# Tuning a nanobody against a DUF6915 protein

The starting design was a nanobody directed at a DUF6915 domain-containing protein from Bacteroidota. All structures and outcomes here were predicted computationally, and none has been tested experimentally.

Target sequence: MSAPHIHAISSAKKYGGVMDDYMEIHAKMDCSKGYFPDNRHRVLTHTMFWIQEVMLPIFGHVMTNSDGKIVSVKDICEQHILEDYRQKFIPTPQDFIQEMEFKDWMQNGRSVPESCKKLYKAKRDFSQSNID

Starting nanobody: QVQLVESGGGLVQPGRSLRLSCAASGYTLSLYATAWYRQAPGKQRELVASINAFGRLYYADSVKGRFTISRDNGKNTVYLQMNSLKPEDTAVYYCNVGADRYWGQGTQVTVSS

Predicted complex (target, then binder):
């Protein structure tokens, strides 16, 4: 388990420049940390979905480090994820979802999550199932 | 609804300057990367310059020292100041926001005698 500054040191070693060149990128890659008591927060930030849909729009495709060298933002982000998985893989959203139990509330609110029930006074009866 | 309006293109002589503008509506440019791309006839579109959400800048080697990208957050506009223009700078210039998320329609820059 690596803190953002450890990844930033690794980026400086790999691509040149200094740790501070990379801190903003790695902090954003780990911004989901603290939502959960363990590393499952990475479902939010550690797949190519986060890189493509959040990181690249914010940081652009390339950056210039303090040595004047051009570095791919996608490469920095992929290396962050690889470092967190012992250089072995980058998980997909499917990898996380396959481990999650599907519940009826996830299907457009067909039921109510337990945590929400005291705020929901009337349980809607679903008239038909679409299991056919 | 996001709109990007480029302006400032035209026909100029070599050695002269132009300033391109990309004004955005429905989108806050300071939250995202904005880039200028260009495409000459028969060539692939190439990245010219960009400014990311944190204000960090990128320039292609072919324009470094001659072009300057900047952002005015109050006007929600990004500029490309193009100095010392050369015939090889002739292209359609496109504003891009969010790393390919949104594109302007382009503005023509022609550098010739």
């Amino acid at each position: 388990m690596s803190a953002p500054h450890i990844h930033a040191i690794s980026s400086a070693k790999k691509y040149g420049g200094v740790m501070d060149d990379y801190m903003e990128i790695h902090a954003k890659m780990d911004c989901s940390k603290g939502y959960f008591p363990d590393n499952r927060h990475r479902v939010l930030t550690h797949t190519m979905f986060w890189i493509q849909e959040v990181m690249l729009p914010i940081f652009g495709h390339v950056m210039t480090n303090s040595d004047g060298k051009i570095v791919s933002v996608k490469d920095i982000c992929e290396q962050h994820i690889l470092e967190d998985y012992r250089q072995k893989f980058i998980p997909t959203p499917q990898d996380f979802i396959q481990e999650m139990e599907f519940k009826d509330w996830m299907q457009n609110g067909r039921s109510v999550p337990e945590s929400c029930k005291k705020l929901y006074k009337a349980k809607r009866d679903f008239s038909q199932s679409n299991i056919d | 609804q996001v709109q990007l309006v480029e302006s400032g293109g035209g026909l100029v002589q070599p050695g002269r300057s132009l300033r391109l503008s990309c004004a955005a509506s429905g989108y806050t440019l300071s939250l995202y990367a904005t880039a200028w791309y260009r495409q000459a006839p028969g060539k692939q579109r190439e990245l010219v310059a960009s400014i990311n959400a944190f204000g960090r800048l990128y320039y292609a080697d072919s324009v470094k020292g001659r072009f300057t990208i900047s952002r005015d957050n109050g006007k929600n506009t990004v500029y490309l100041q193009m100095n010392s223009l050369k015939p090889e700078d002739t292209a359609v210039y496109y504003c891009n926001v969010g790393a390919d998320r949104y594109w302007g329609q382009g503005t023509q820059v022609t550098v010739s005698s």

Residues are numbered sequentially along each chain, without an antibody numbering scheme.

The nanobody sat on a site formed by target helices, a short loop and the adjoining strands. Binder A33 and A53 made backbone hydrogen bonds with target P57 and I58, and binder Y32 lay against that proline. CDR2 stretched from target E24 across F59 to V62 and I70, while CDR3 met target E53, L56, P57 and H61. Each mutant was compared with the baseline, the best design up to that point.

## CDR2 on the helices and strands

The first change was R56W, at a CDR2 arginine that formed a salt bridge with target E24. The mutant was expected to be a far stronger binder and became the baseline. The tryptophan packed against target E24, I25, F59 and M63. Binder N52 also gained a hydrogen bond to the backbone of target F59, and binder F54 came into contact with target I58. Covering this largely hydrophobic patch with a broad ring was probably worth more than an ion pair competing with water.

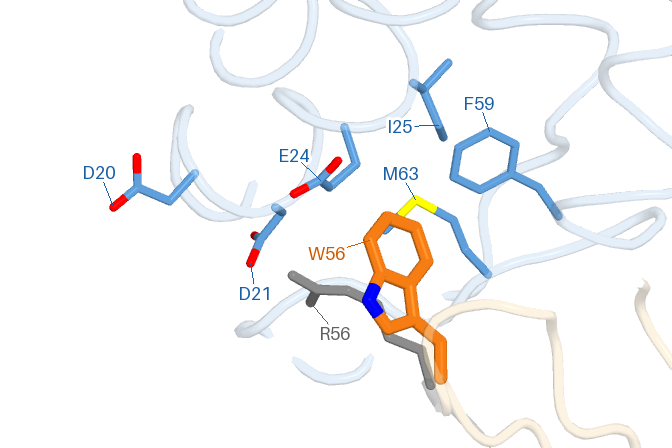
R56W beside target E24, I25, F59 and M63, with the old side chain in gray, the new one in orange and target residues in blue. Each close-up shows one of several predicted models, with close polar atoms joined by dashes; the text follows the consensus of the predictions, so the two can differ.

Y58T replaced a CDR2 tyrosine resting on target V62 and I70. Computed binding went up, and the change was kept. Threonine preserved both contacts and added hydrogen bonds to the backbone and side chain of target T64, while binder R101 lay on target P57 as it had at the start. A short, branched residue seems to suit this strand, offering a methyl group for packing and a hydroxyl close to the main chain.

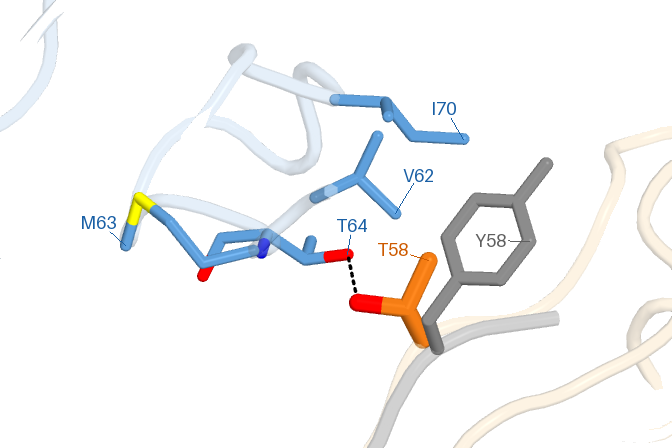
Y58T with target V62, M63, T64 and I70.

## Around the target's E53 to H61 stretch

In CDR1, A33W enlarged an alanine whose backbone bonded to that of target P57. The change was predicted to be deleterious and was dropped. The backbone bond survived, and the ring reached target F59, G60 and H61. These added contacts do not explain the decline, though the bulk may have crowded a place where the two backbones approach closely.

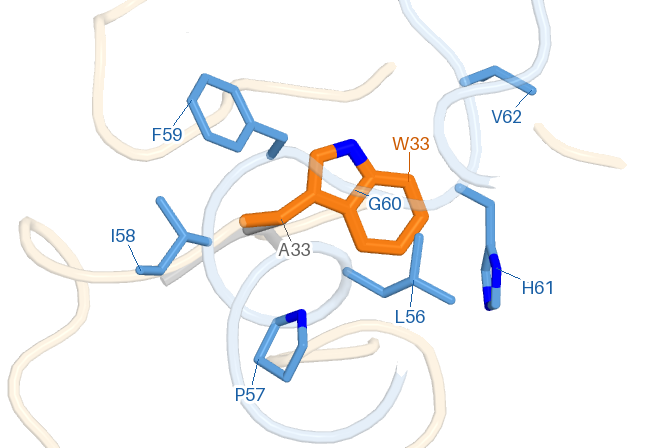
A33W beside the target segment from L56 to V62.

N52R altered the CDR2 asparagine that lay against target F59 and hydrogen-bonded to its backbone. This mutant scored far below the baseline, and no reliable bound arrangement emerged. A long, charged side chain probably could not reproduce the short amide's fit.

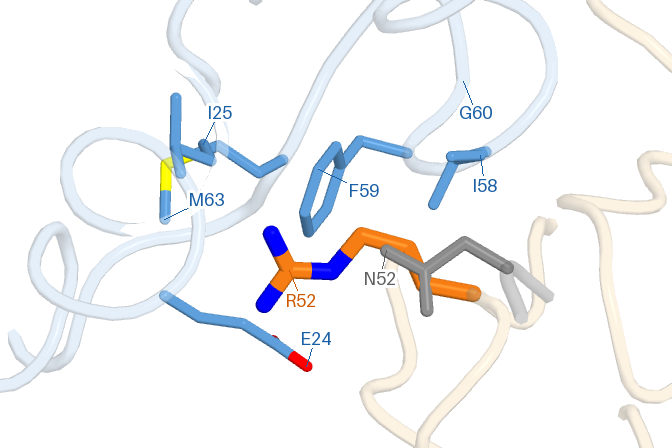
N52R with target E24, I25, I58, F59, G60 and M63.

In CDR3, binder R101 formed a salt bridge with target E53, hydrogen-bonded to its backbone and leaned on target P57. Changing it to lysine, R101K, was predicted to be neutral, so arginine stayed. Lysine held the salt bridge and the proline contact without the backbone bond. This suggested that a positive charge on a long aliphatic stem supplied most of what the position needed.

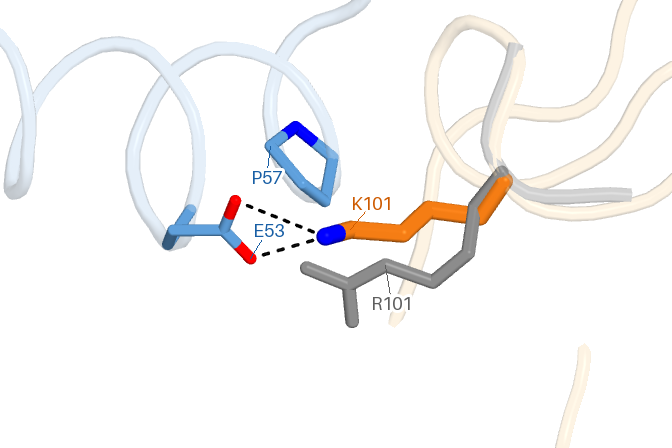
R101K with target E53 and P57.

N52V put a small hydrophobic residue in place of the binder asparagine bonded to the backbone of target F59. Computed binding fell sharply, and the nanobody could not be placed with confidence. Valine is close to asparagine in size but has no side-chain hydrogen-bonding group, so compactness alone was apparently insufficient.

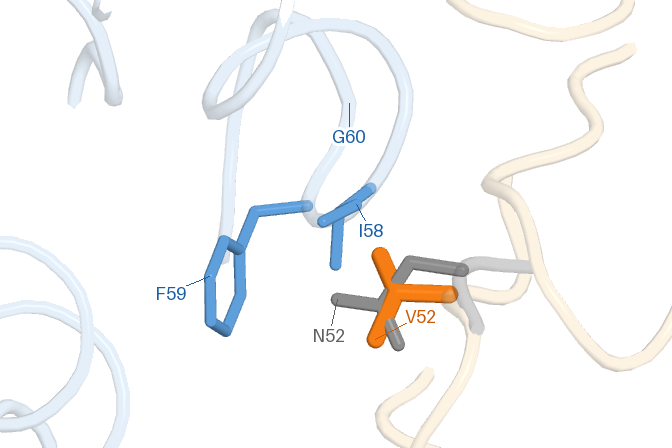
N52V with target I58, F59 and G60.

R101D reversed the charge of the binder residue paired with target E53. It was predicted to be severely damaging and yielded no trustworthy complex. Aspartate would be expected to repel the glutamate, and it also lacks the long stem that had rested on target P57.

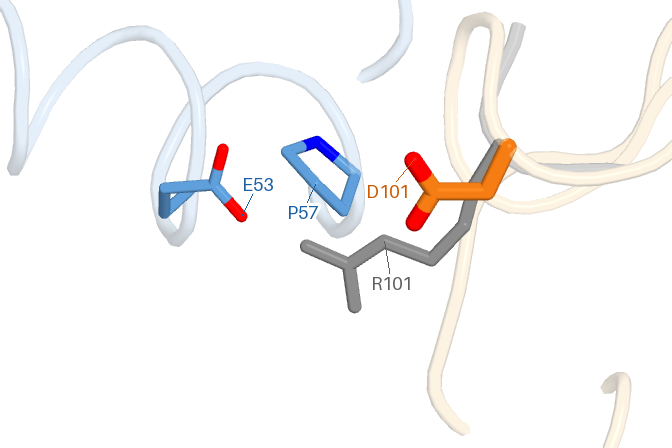
R101D overlaid on the baseline's pose, with target E53 and P57.

S50K lengthened a CDR2 serine that had no consistent contact with the target. The mutant was expected to be a much weaker binder, and its position on the target was uncertain. There was no lost serine contact to account for this. Lysine may have forced bulk and charge into a confined space near target F59 to M63.

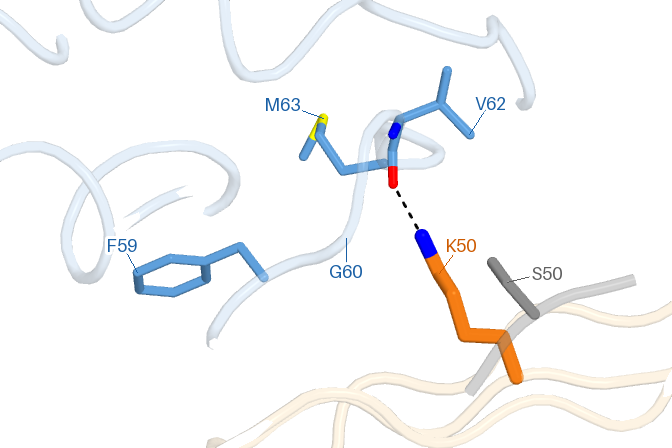
S50K with target F59, G60, V62 and M63.

## CDR3 and the rim of the site

D100E extended by one methylene the CDR3 aspartate that touched and hydrogen-bonded to target H61. The mutant scored below the baseline and was set aside. Glutamate still lay against the histidine, but the hydrogen bond was gone. With the charge unchanged, the likely cause was a carboxylate held at the wrong distance or angle.

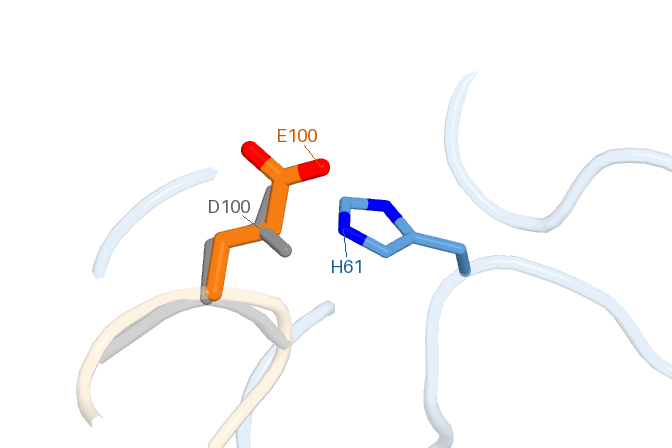
D100E with target H61.

The CDR2 leucine changed in L57Y only grazed target T64. Computed binding went down with the aromatic replacement. Tyrosine made equally marginal contact, and binder D100 stopped packing against target H61. The ring may have shifted the nanobody subtly, but the local contacts offer no clear explanation.

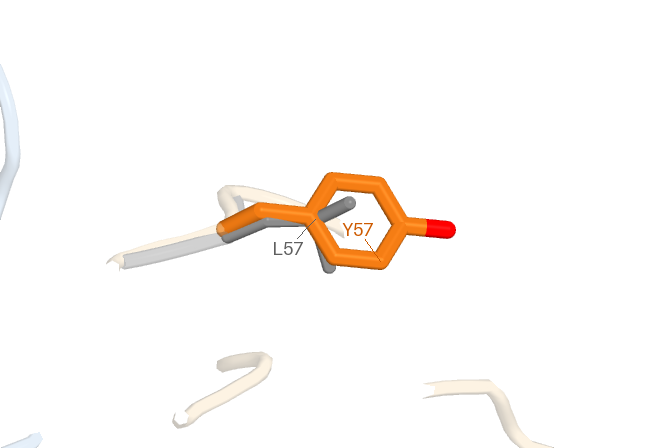
L57Y, with no target residue near enough to be drawn.

G98L gave a side chain to a CDR3 glycine that just brushed target P57. The change was predicted to be deleterious. Leucine did pack on the proline, but binder R101 lost its own contact there, along with its hydrogen bond to the backbone of target E53. The new side chain appeared to gain its place at the arginine's expense.

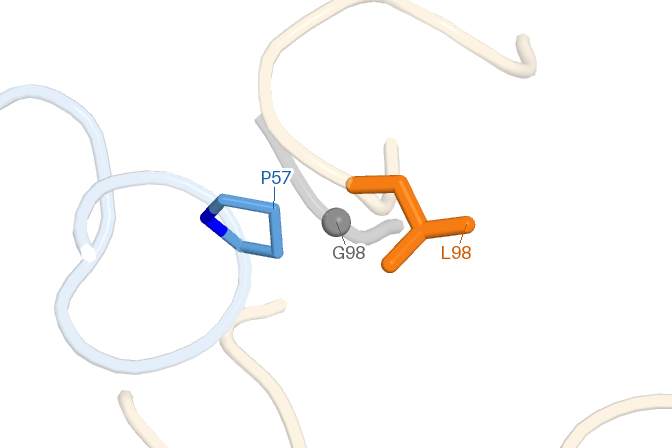
G98L with target P57.

R101F exchanged the binder arginine spanning target E53 and P57 for an uncharged ring. The mutant was expected to bind far more weakly, and no dependable docking was found. Phenylalanine can stack on proline in principle, but it cannot form a salt bridge. Taken with the lysine and aspartate results, this pointed to positive charge as the main requirement.

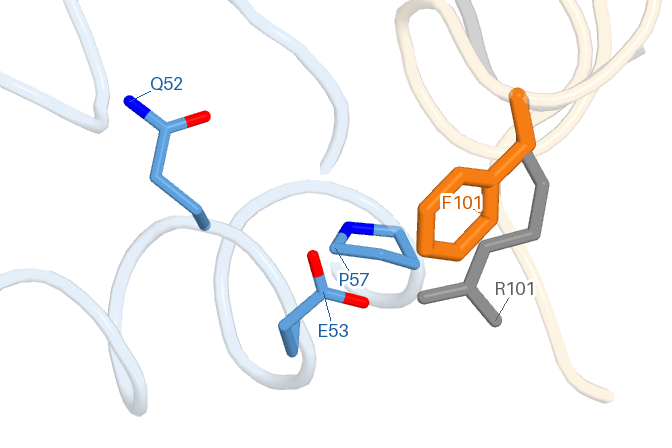
R101F overlaid on the baseline's pose, with target Q52, E53 and P57.

## CDR2 and the base of CDR3

F54L trimmed a CDR2 phenylalanine that lay against target E24, I58 and F59. It was predicted to be beneficial and was carried forward with R56W and Y58T. Leucine retained the contacts with target E24 and F59 and gave up the one with I58. The contacts alone do not account for the gain, although a smaller, more flexible residue may have fitted more easily beside binder W56.

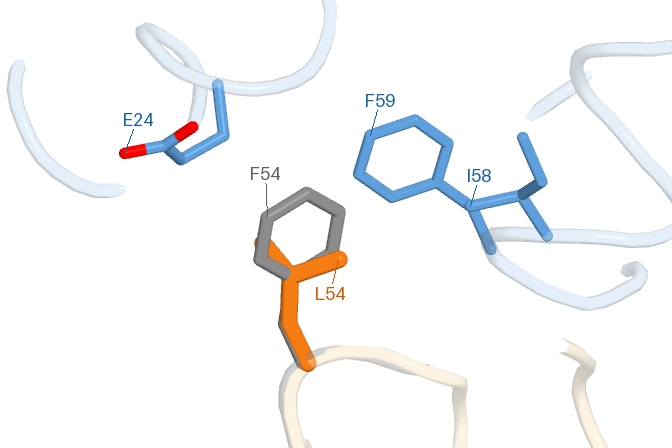
F54L with target E24, I58 and F59.

G98V placed a shorter branched residue at the binder glycine skimming target P57. Computed binding dropped, so glycine remained. Valine packed on the proline, and binder R101 again lost both that contact and its bond to the backbone of target E53. A new hydrogen bond from binder K64 to the backbone of target G68 evidently did not compensate. Since leucine had disturbed the arginine in the same way, the loop probably needed the space or backbone freedom that glycine allows.

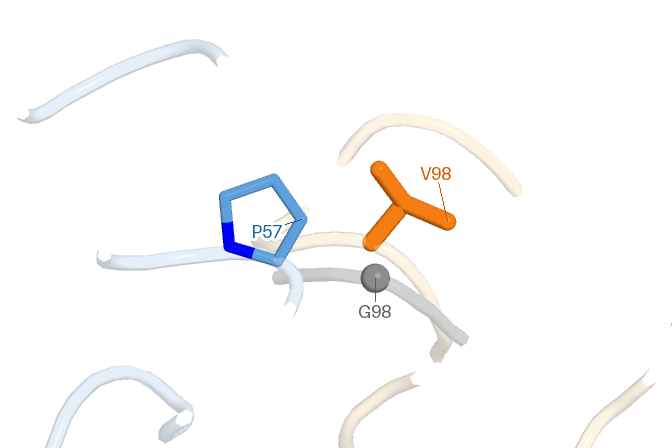
G98V with target P57.

L57I swapped the binder leucine at the fringe of target T64 for its isomer. The change was predicted to be tolerated, with no clear advantage, and leucine was retained. Isoleucine likewise made only glancing contact. This position seemed to accept a similar aliphatic residue more readily than the larger tyrosine.

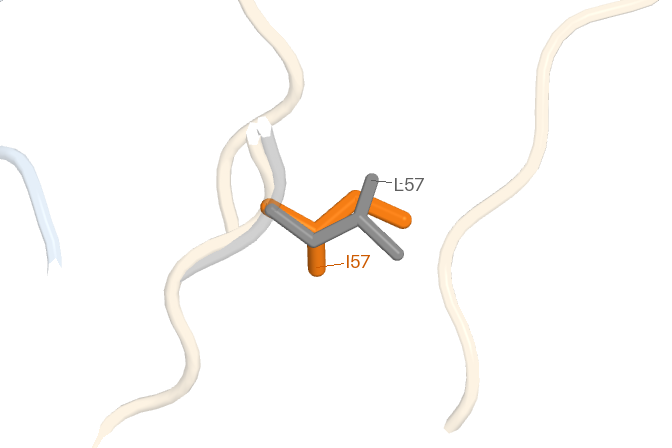
L57I, shown without target residues because none lies close enough.

T58Y restored the original tyrosine in place of the binder threonine that touched target V62 and I70 and bonded to T64. The mutant was expected to be a weaker binder, and threonine stayed. Tyrosine kept the hydrophobic contacts but lost the hydrogen bonds to target T64. Seeing the same preference with leucine now at binder position 54 supported the idea that those bonds were the source of threonine's advantage.

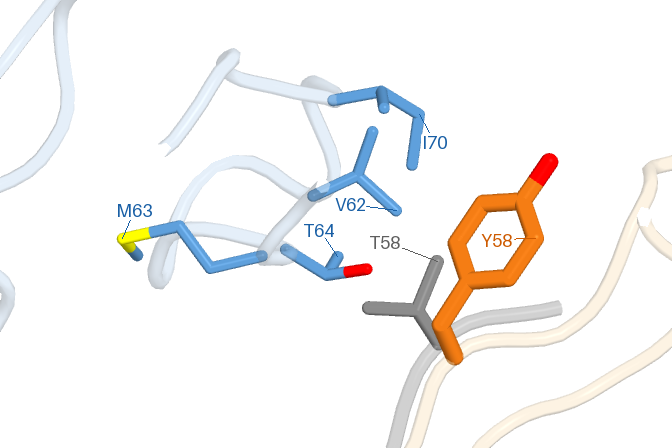
T58Y with target V62, M63, T64 and I70.

N52E introduced an acid at the binder asparagine that packed on target F59 and bonded to its backbone. It was predicted to be highly damaging and produced no convincing bound structure. Glutamate is longer, and its charged carboxylate cannot donate a hydrogen bond. Basic, hydrophobic and acidic replacements had all fared similarly, suggesting that the site depended on both the size and the neutral polarity of asparagine.

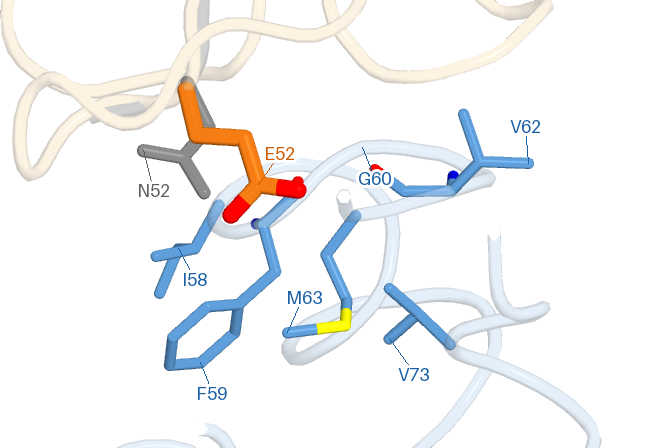
N52E overlaid on the baseline's pose, with target I58, F59, G60, V62, M63 and V73.

## What this target wants

The best design combined F54L, R56W and Y58T, all in CDR2. It was expected to be a far stronger binder than the starting nanobody, and its interface was modelled with confidence.

Final nanobody: QVQLVESGGGLVQPGRSLRLSCAASGYTLSLYATAWYRQAPGKQRELVASINALGWLTYADSVKGRFTISRDNGKNTVYLQMNSLKPEDTAVYYCNVGADRYWGQGTQVTVSS

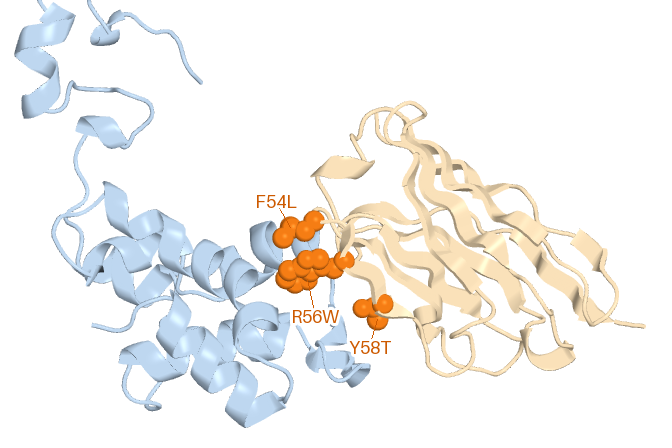
The final complex, with the target in pale blue, the binder in pale orange and the side chains that differ from the start as orange spheres.

The predictions favor a large aromatic residue at binder position 56, covering target E24, I25, F59 and M63, with leucine beside it at 54. Along the strand, they favor threonine at binder 58, which both packs and hydrogen-bonds to target T64. Binder A33 and A53 hold the backbone contacts with target P57 and I58.

The predictions also favor keeping the polar anchors: asparagine at binder 52 for the backbone of target F59, aspartate at 100 for target H61, and arginine or lysine at 101 for target E53. They argue against replacing binder N52, removing the positive charge at 101, putting a ring at 57, or enlarging the small residues A33, S50 and G98. At binder positions 33 and 98, larger side chains touched more of the target yet lowered computed binding, so an added contact is best judged together with what it may crowd or displace.